# Side-chain swaps in a minibinder against a Flavobacteriaceae porin family protein

The target is a porin family protein from Flavobacteriaceae.

Target sequence: MKTIKIFFITTILFTLSAHSQITKGNWMVGGNGSFSNKEFYNNSFKNDKLKTSELSINANVGYFIIDKLQAGVRVGYNDSKIKNGISDDGDRYWVKYGAYTRYYFLKPEKLVNIYLDGEYFFGNNAFSSGQYKERQDGYSVSLGPTIFFNSSVAMELGINYSSAKFRVLNDATQNNLQFTIGFQIFLEKE

Starting binder sequence: SEIRRRTIEALITVVEAILIAAAGKKKLQEKGGDDEEAKQTIKDGLALYLDGLLELVKIEEEEN

Predicted complex (target, then binder):
Amino acid sequence: MKTIKIFFITTILFTLSAHSQITKGNWMVGGNGSFSNKEFYNNSFKNDKLKTSELSINANVGYFIIDKLQAGVRVGYNDSKIKNGISDDGDRYWVKYGAYTRYYFLKPEKLVNIYLDGEYFFGNNAFSSGQYKERQDGYSVSLGPTIFFNSSVAMELGINYSSAKFRVLNDATQNNLQFTIGFQIFLEKE
Amino acid sequence: SEIRRRTIEALITVVEAILIAAAGKKKLQEKGGDDEEAKQTIKDGLALYLDGLLELVKIEEEEN
């Protein structure tokens, strides 16, 4: 009996998620992340492995200017760790701040939608040792599906391409491709 | 329903595409950015990703 009631309530809530999450005047608050591990073998040293870990976490607040079109701000944190069994001197992190626009391609009542997100960002890149800090700025573009669980909560997947320039090193360019998963909460106006 | 099944299949395609592209990127980075097979794997994953997303567009157009 409890299971039937829970199932019925869940079904009703799922049905209600078929309306107006991405309409003019609504807010969106959430975040996404990416994580990767890699192993390299050093041919100069037998049995040596170089392991790296990269973590990205982003949080955002956006506002739908018109239906399906959002503008907002994003903060991001990236962490890169290098494991060689000797020291952590190669570890890096950076913090970015950005402004983004985002567009949803399909009708607002769709349970699965598609977003395109463009961002301009700037920030600081630093080694964990604290010896160097670099300012960088750039842009990123993300494309992927949004899957609504109900009228307020969605999951998103994304492929993100970013290009950044390092101001200290003669505007050297770094490009990156990331695969993200995130969650967004949609808040209806008033 | 048929629309729901196609939507789920499109999402599975999107996830598969991400896994393919991610594996290709990992291999490319491990080879120092100089591996044509890894580059092709990334391209194949991205193409499949777009195919999955375009199926979602097609499903919406057919609902009219």
């Amino acid at each position: 009996m409890k299971t039937i009631k829970i199932f019925f309530i869940t079904t009703i809530l799922f049905t209600l998620s078929a309306h107006s999450q991405i309409t003019k005047g609504n807010w969106m608050v959430g975040g996404n992340g990416s994580f990767s591990n890699k192993e390299f073998y050093n041919n100069s040293f037998k049995n040596d492995k170089l392991k790296t870990s990269e973590l990205s976490i982003n949080a955002n607040v956006g506002y739908f200017i018109i239906d399906k079109l959002q503008a907002g701000v994003r903060v991001g944190y990236n962490d890169s760790k290098i494991k060689n069994g000797i020291s952590d001197d190669g570890d890096r992190y950076w913090v970015k701040y950005g402004a983004y626009t985002r567009y949803y391609f399909l009708k607002p009542e769709k349970l699965v939608n598609i977003y395109l997100d463009g961002e301009y960002f700037f920030g600081n890149n630093a080694f964990s040792s604290g010896q160097y800090k670099e300012r960088q700025d750039g842009y990123s573009v993300s494309l992927g599906p949004t899957i609504f669980f109900n009228s307020s909560v969605a999951m998103e997947l994304g492929i993100n391409y970013s290009s950044a320039k390092f101001r200290v090193l003669n505007d050297a360019t770094q490009n990156n491709l990331q695969f993200t998963i995130g969650f967004q909460i949609f808040l209806e106006k008033e | 329903s048929e629309i729901r099944r196609r939507t789920i299949e499109a999402l599975i395609t999107v996830v598969e595409a991400i896994l393919i592209a991610a594996a290709g990127k990992k291999k490319l980075q491990e080879k120092g950015g100089d591996d044509e097979e890894a580059k092709q794997t990334i391209k194949d994953g991205l193409a499949l990703y777009l195919d999955g997303l375009l199926e979602l567009v097609k499903i919406e157009e057919e609902e009219n």

All structures and binding effects described here come from computation, not from experiment.

1. Swapping the binder's Leu46 to Ile gives a design that ranks worse than the starting sequence, its parent. Leu46, in helix 2, rests against the target's Ile159, whereas Ile46 finds no lasting contact. The two side chains are equal in size, but isoleucine branches closer to the backbone, so shape and reach probably matter here as well as hydrophobicity. Leu46 stays.

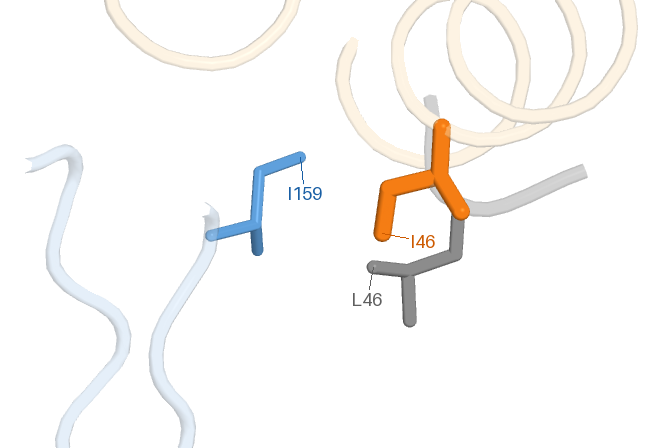
Leu46 to Ile beside the target's Ile159, with the old side chain in gray, the new one in orange and the target in blue. Here and below, any dashes link polar atoms that lie close in one sampled model; the text follows the consensus of the predictions, so the two can differ.

2. Lys26 to Ser with Glu30 to Arg, both in helix 1, is predicted to be damaging. Ser26 gives up the lysine's contact with the target's Lys38. Glu30 lies against the target's Glu39 and Phe40 and hydrogen-bonds to the Glu39 backbone, while Arg30 merely rests on Glu39. An arginine side chain cannot accept a hydrogen bond as a carboxylate does, but either swap could account for the decline. Neither is kept.

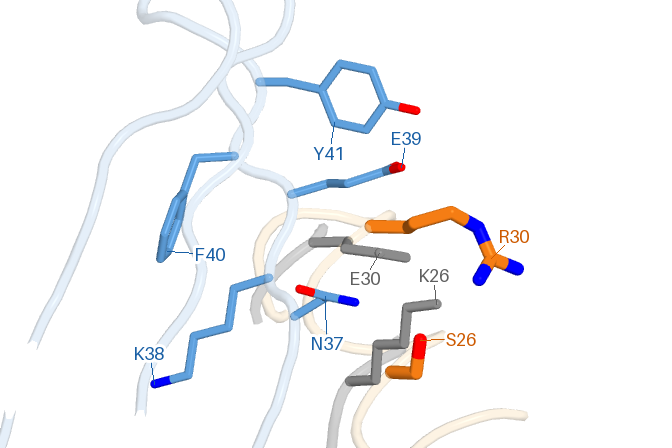
Lys26 to Ser and Glu30 to Arg, with target residues Asn37 through Tyr41.

3. With Val14 to Asp and Leu53 to Ile, the design scores far below the parent. Val14 in helix 1 and Leu53 in helix 2 both meet the target's Pro145. Asp14 only grazes that ring, and Ile53 keeps the target's Ile114 and Gly144 but loses Leu143 and Pro145. The binder's Glu60 also stops resting against target Lys107. A charge beside a nonpolar patch and a poorer fit at position 53 are both plausible costs. The parent stands.

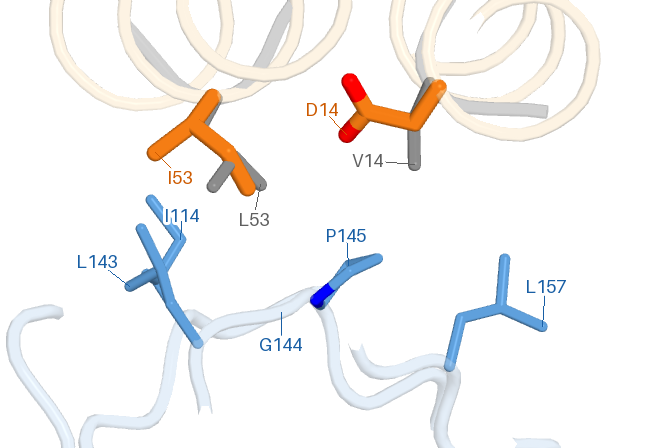
Val14 to Asp and Leu53 to Ile near the target's Ile114, Leu143, Gly144, Pro145 and Leu157.

4. Leu11 to Phe together with Glu30 to Asp ranks far worse. In helix 1, Phe11 retains the leucine's contacts with the target's Val112, Pro145 and Ile147 and adds Met155 and Leu157. The shorter Asp30 loses the backbone hydrogen bond to target Glu39 and the contact with Phe40, and the binder's Leu53 parts from target Gly144. The ring may disturb the fit, or the acid may fall short. Added contacts do not guarantee a better design, and both swaps are dropped.

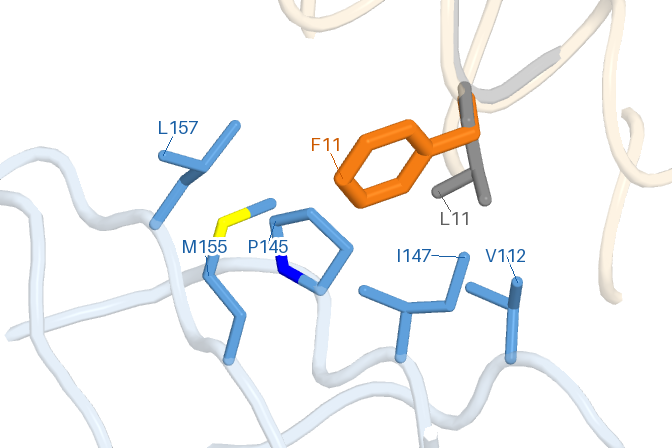
Leu11 to Phe among the target's Val112, Pro145, Ile147, Met155 and Leu157, with the old binder overlaid on the new pose.

5. The design carrying Lys25 to Arg and Tyr49 to Phe underperforms in silico. Arg25, in helix 1, preserves the hydrogen bonds to the target's Asn176 and the Leu177 backbone, but brings its positive charge close to target Lys38. Phe49, in helix 2, still touches the target's Leu143 and Ile159, but loses Gly144 and has no hydroxyl to bond with the Leu143 backbone. Repulsion, the missing bond or both may be responsible. The parent is unchanged.

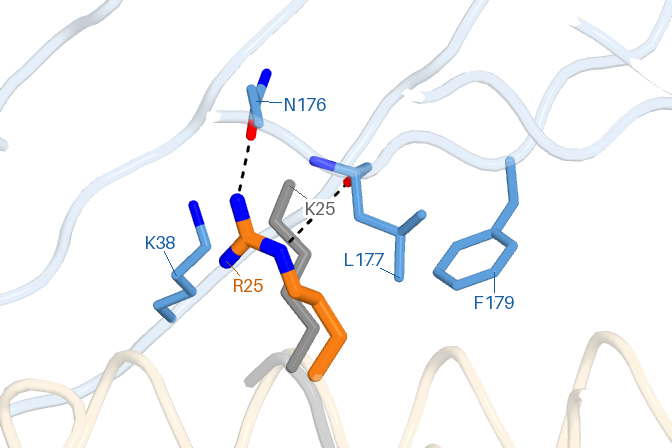
Lys25 to Arg with the target's Lys38, Asn176, Leu177 and Phe179.

6. Gln29 to Asp is predicted to be advantageous. The neutral glutamine in helix 1 already lies against the target's Lys38, and aspartate keeps that contact while adding a salt bridge. The binder's Glu30 now meets Lys38 too, although its Lys25 loses the hydrogen bond to the target's Leu177 backbone. The gain belongs to this single swap, most likely through charge pairing. This design becomes the parent.

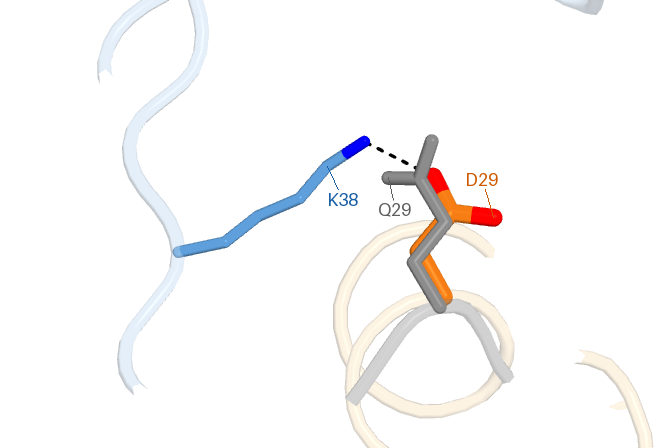
Gln29 to Asp next to the target's Lys38.

7. Arg4 to Met with Ala22 to Met outperforms the new parent in silico. Both positions are in helix 1. Arg4 only brushes the target's Leu13, and Met4 has no stable partner. Met22 touches the target's Phe179, as alanine did. A longer nonpolar side chain might cover that ring more fully, but the contacts do not clearly explain the gain, and neither swap can be credited alone. Both join Asp29 in the parent.

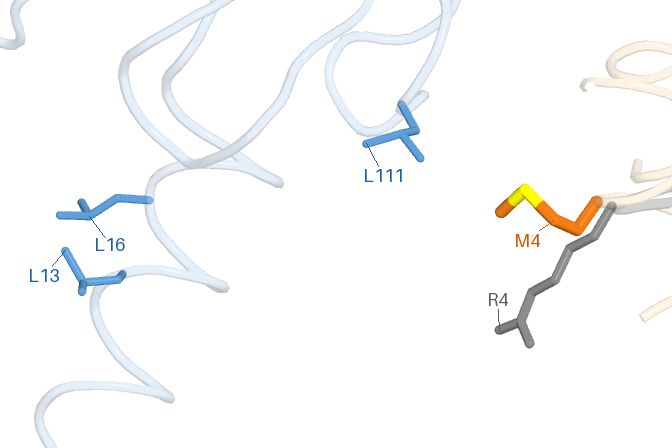
Arg4 to Met with the target's Leu13, Leu16 and Leu111.

8. Glu60 to Asp is predicted to be tolerated, ranking about level with the parent. Near the end of helix 2, either acid sits against Leu106, Lys107 and Lys110 in a target loop. Glutamate hydrogen-bonds to the Lys107 backbone, while aspartate has a backbone hydrogen bond and a salt bridge with that lysine. A new salt bridge evidently need not bring a net gain. The parent keeps Glu60.

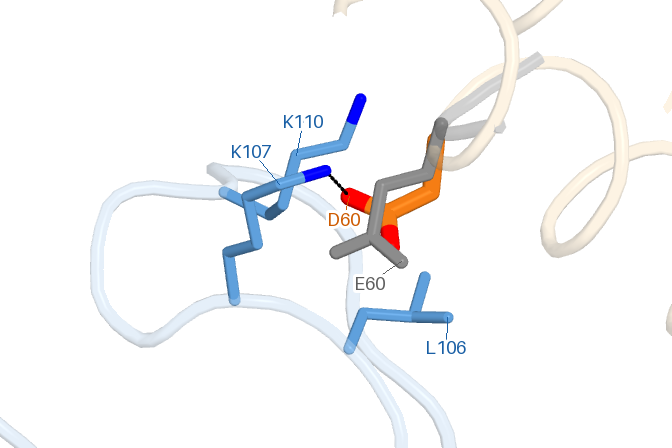
Glu60 to Asp beside the target's Leu106, Lys107 and Lys110.

9. Combining Lys25 to Ile with Glu30 to Ser is predicted to be severely damaging. Ile25 still contacts the target's Leu177 and Phe179, but Ser30 lets go of Lys38 and Glu39, including the backbone hydrogen bond. The binder's Asp29 also loses its salt bridge to target Lys38, and its Ile18 leaves target Ile159. The collapse of the polar contacts is a likely cause, though the two swaps cannot be separated. Neither carries forward.

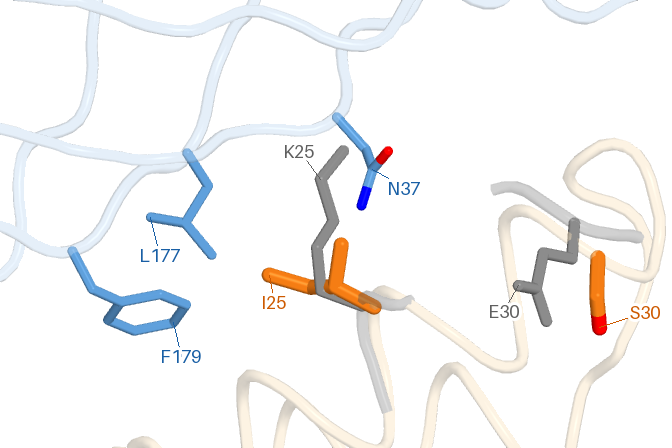
Lys25 to Ile and Glu30 to Ser near the target's Asn37, Leu177 and Phe179, with the old binder overlaid on the new pose.

10. Ala21 to Ile plus Glu60 to Asp scores below the parent. Asp60 repeats its contacts from design 8, where it is neutral alone, which points to position 21 in helix 1. Alanine there touches the target's Phe179, whereas isoleucine meets Ile159. The binder's Lys25 and Leu46 lose those same target residues, respectively, suggesting that the branched side chain crowds its neighbours. New contacts elsewhere with the target's Phe40 and Leu106 do not compensate, and the parent stays.

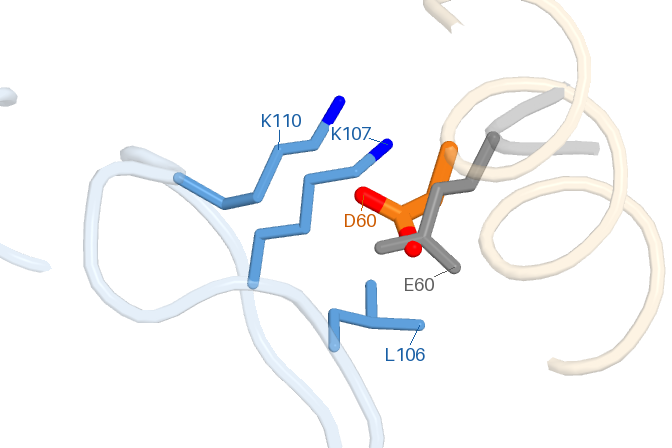
Glu60 to Asp with the target's Leu106, Lys107 and Lys110.

11. Leu56 to Arg ranks worse than the parent. This helix 2 leucine lies against the target's Val112 and Ile114. Arginine keeps both, reaches Leu106 and hydrogen-bonds to the Val112 backbone, so the contacts alone do not explain the drop. One reasonable inference is that pulling a charged group out of water into nonpolar surroundings costs more than the new bond returns. Leu56 is retained.

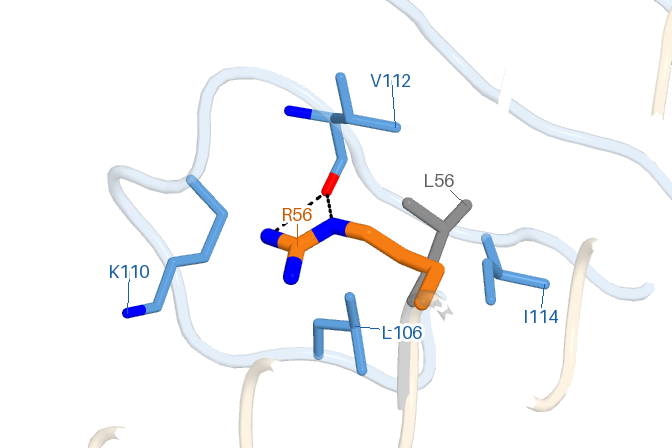
Leu56 to Arg among the target's Leu106, Lys110, Val112 and Ile114.

12. Lys25 to Gln with Leu53 to Ile greatly underperforms in silico. In the parent, Lys25 lies along the target's Leu177 and Phe179, and Leu53 nestles among its Ile114, Leu143 and Pro145. The variant cannot be placed reliably on the target, so its contacts cannot be interpreted. Altering both helices may unsettle separate parts of the interface at once. Both swaps are discarded.

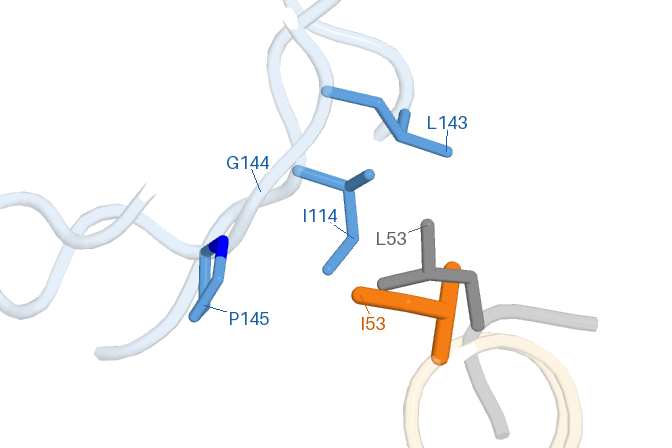
Leu53 to Ile with the target's Ile114, Leu143, Gly144 and Pro145.

13. Leu53 to Tyr, on its own, scores far below the parent. Again no trustworthy binding arrangement emerges, but here a single swap is responsible. Leucine fits against the target's Ile114, Leu143 and Pro145, and a larger, rigid ring with a polar tip probably cannot be accommodated there. The parent keeps Leu53.

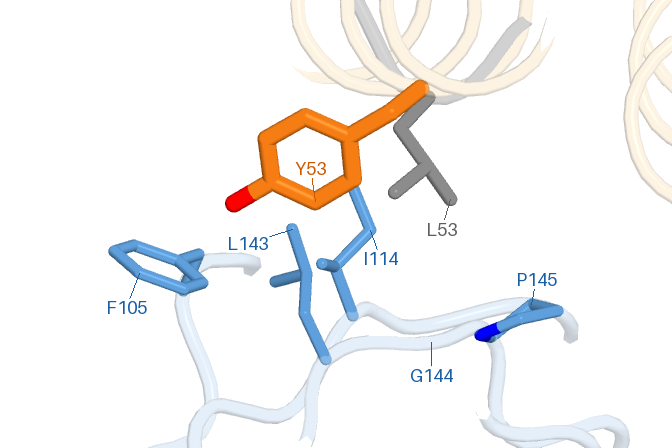
Leu53 to Tyr near the target's Phe105, Ile114, Leu143 and Pro145, with the variant overlaid on the parent's pose.

14. Glu30 to Lys and Glu60 to Met together rank far worse. Lys30 touches the target's Glu39 but loses the backbone hydrogen bond and the contact with Lys38. Met60 leaves the target's Lys107 for Val112 and forms a backbone hydrogen bond with Lys110. Despite new contacts with target Leu106 and Leu111, the binder's Thr7 and Leu11 come away from Val112, and its Asn64 no longer bonds to Lys107. Removing acids beside target lysines plausibly spoils the charge match at both sites. Neither swap is kept.

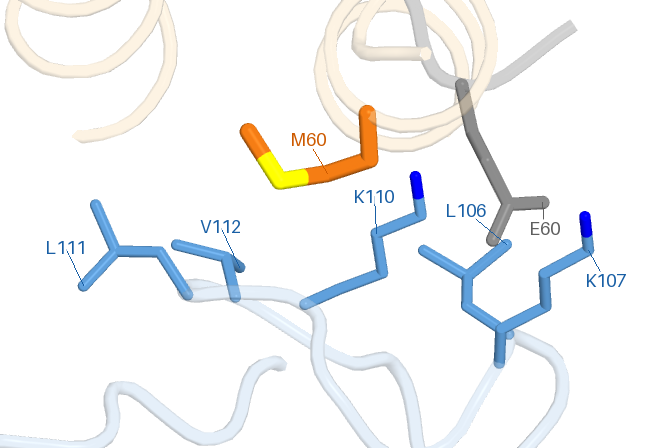
Glu60 to Met with the target's Leu106, Lys107, Lys110, Leu111 and Val112.

15. Ala21 to Trp with Lys25 to Tyr is predicted to be highly damaging. Trp21 still meets the target's Phe179, but Tyr25 leaves Leu177 and Phe179 and only skims Asn37. The binder shifts, and its Leu11, Ile18 and Met22 lose the target's Pro145, Ile159 and Phe179, respectively. New polar links to target Lys83 and the Leu157 backbone do not make up for this. Two large rings a helical turn apart seem too bulky for this surface, and the parent stands.

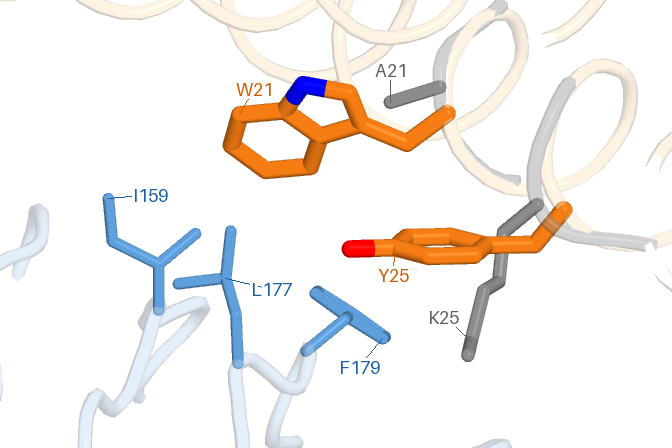
Ala21 to Trp and Lys25 to Tyr near the target's Ile159, Leu177 and Phe179, with the old binder overlaid on the new pose.

16. The design with Met4 to Ile and Leu53 to Ile scores below the parent. Neither side chain at position 4 holds a contact with the target. Ile53 keeps the target's Ile114 and Leu143 but loses Pro145, and the binder's Glu60 detaches from target Lys107. Similar losses appear in design 3, making Ile53 the likelier cause, although that swap is never tested alone. Neither swap is adopted.

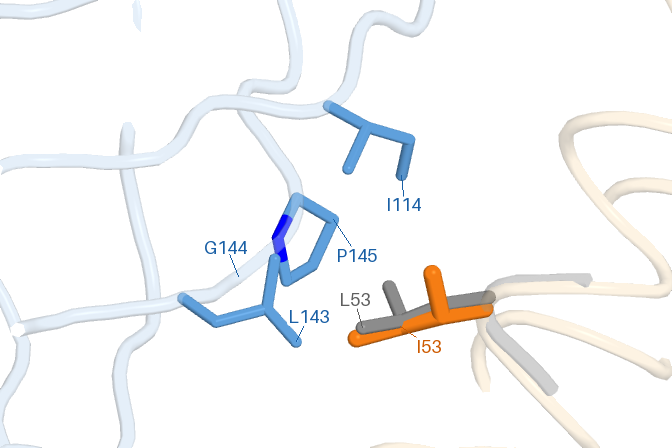
Leu53 to Ile beside the target's Ile114, Leu143, Gly144 and Pro145.

The best design overall is design 7, which carries Arg4 to Met, Ala22 to Met and Gln29 to Asp. It ranks far better than the starting binder, and its interface is predicted with confidence.

Final binder sequence: SEIMRRTIEALITVVEAILIAMAGKKKLDEKGGDDEEAKQTIKDGLALYLDGLLELVKIEEEEN

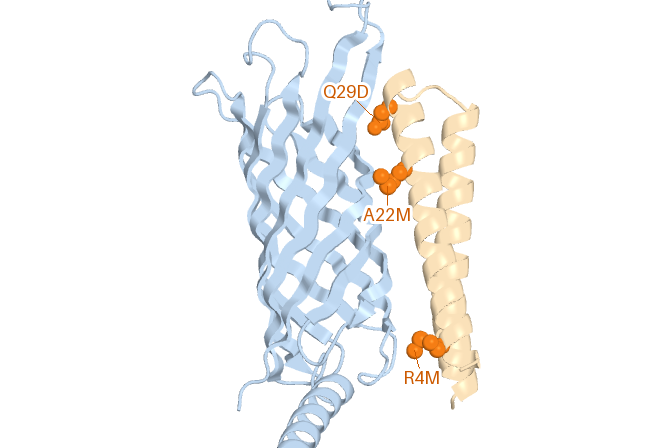
The whole final complex, with the target in pale blue, the binder in pale orange and the side chains that differ from the start as orange spheres.

The predictions favor a binder that lays a closely fitted nonpolar face across the target's strands. In helix 1, Thr7, Leu11, Val14 and Ile18 cover the target's Val112, Pro145, Ile147, Leu157 and Ile159, while a small Ala21 and the long Met22 and Lys25 gather around target Phe179. Met22 is favored in company with Met4, and their separate contributions are unknown. In helix 2, single swaps support leucine at positions 46, 53 and 56, and every design that replaces Leu53 ranks lower. The binder's Tyr49 adds both a ring and a hydrogen bond to the target's backbone.

Around this face, the predictions favor acids near the target's lysines. The binder's Asp29 pairs with Lys38, its Glu63 pairs with Lys110, and either Glu or Asp serves at position 60 beside Lys107. Its Glu30 reaches the target's Glu39 backbone, and all replacements rank lower, though each comes with a second swap. The changes to avoid, on this computed evidence, are charges within the nonpolar face, isoleucine in place of the helix 2 leucines, and large rings where smaller side chains already fit.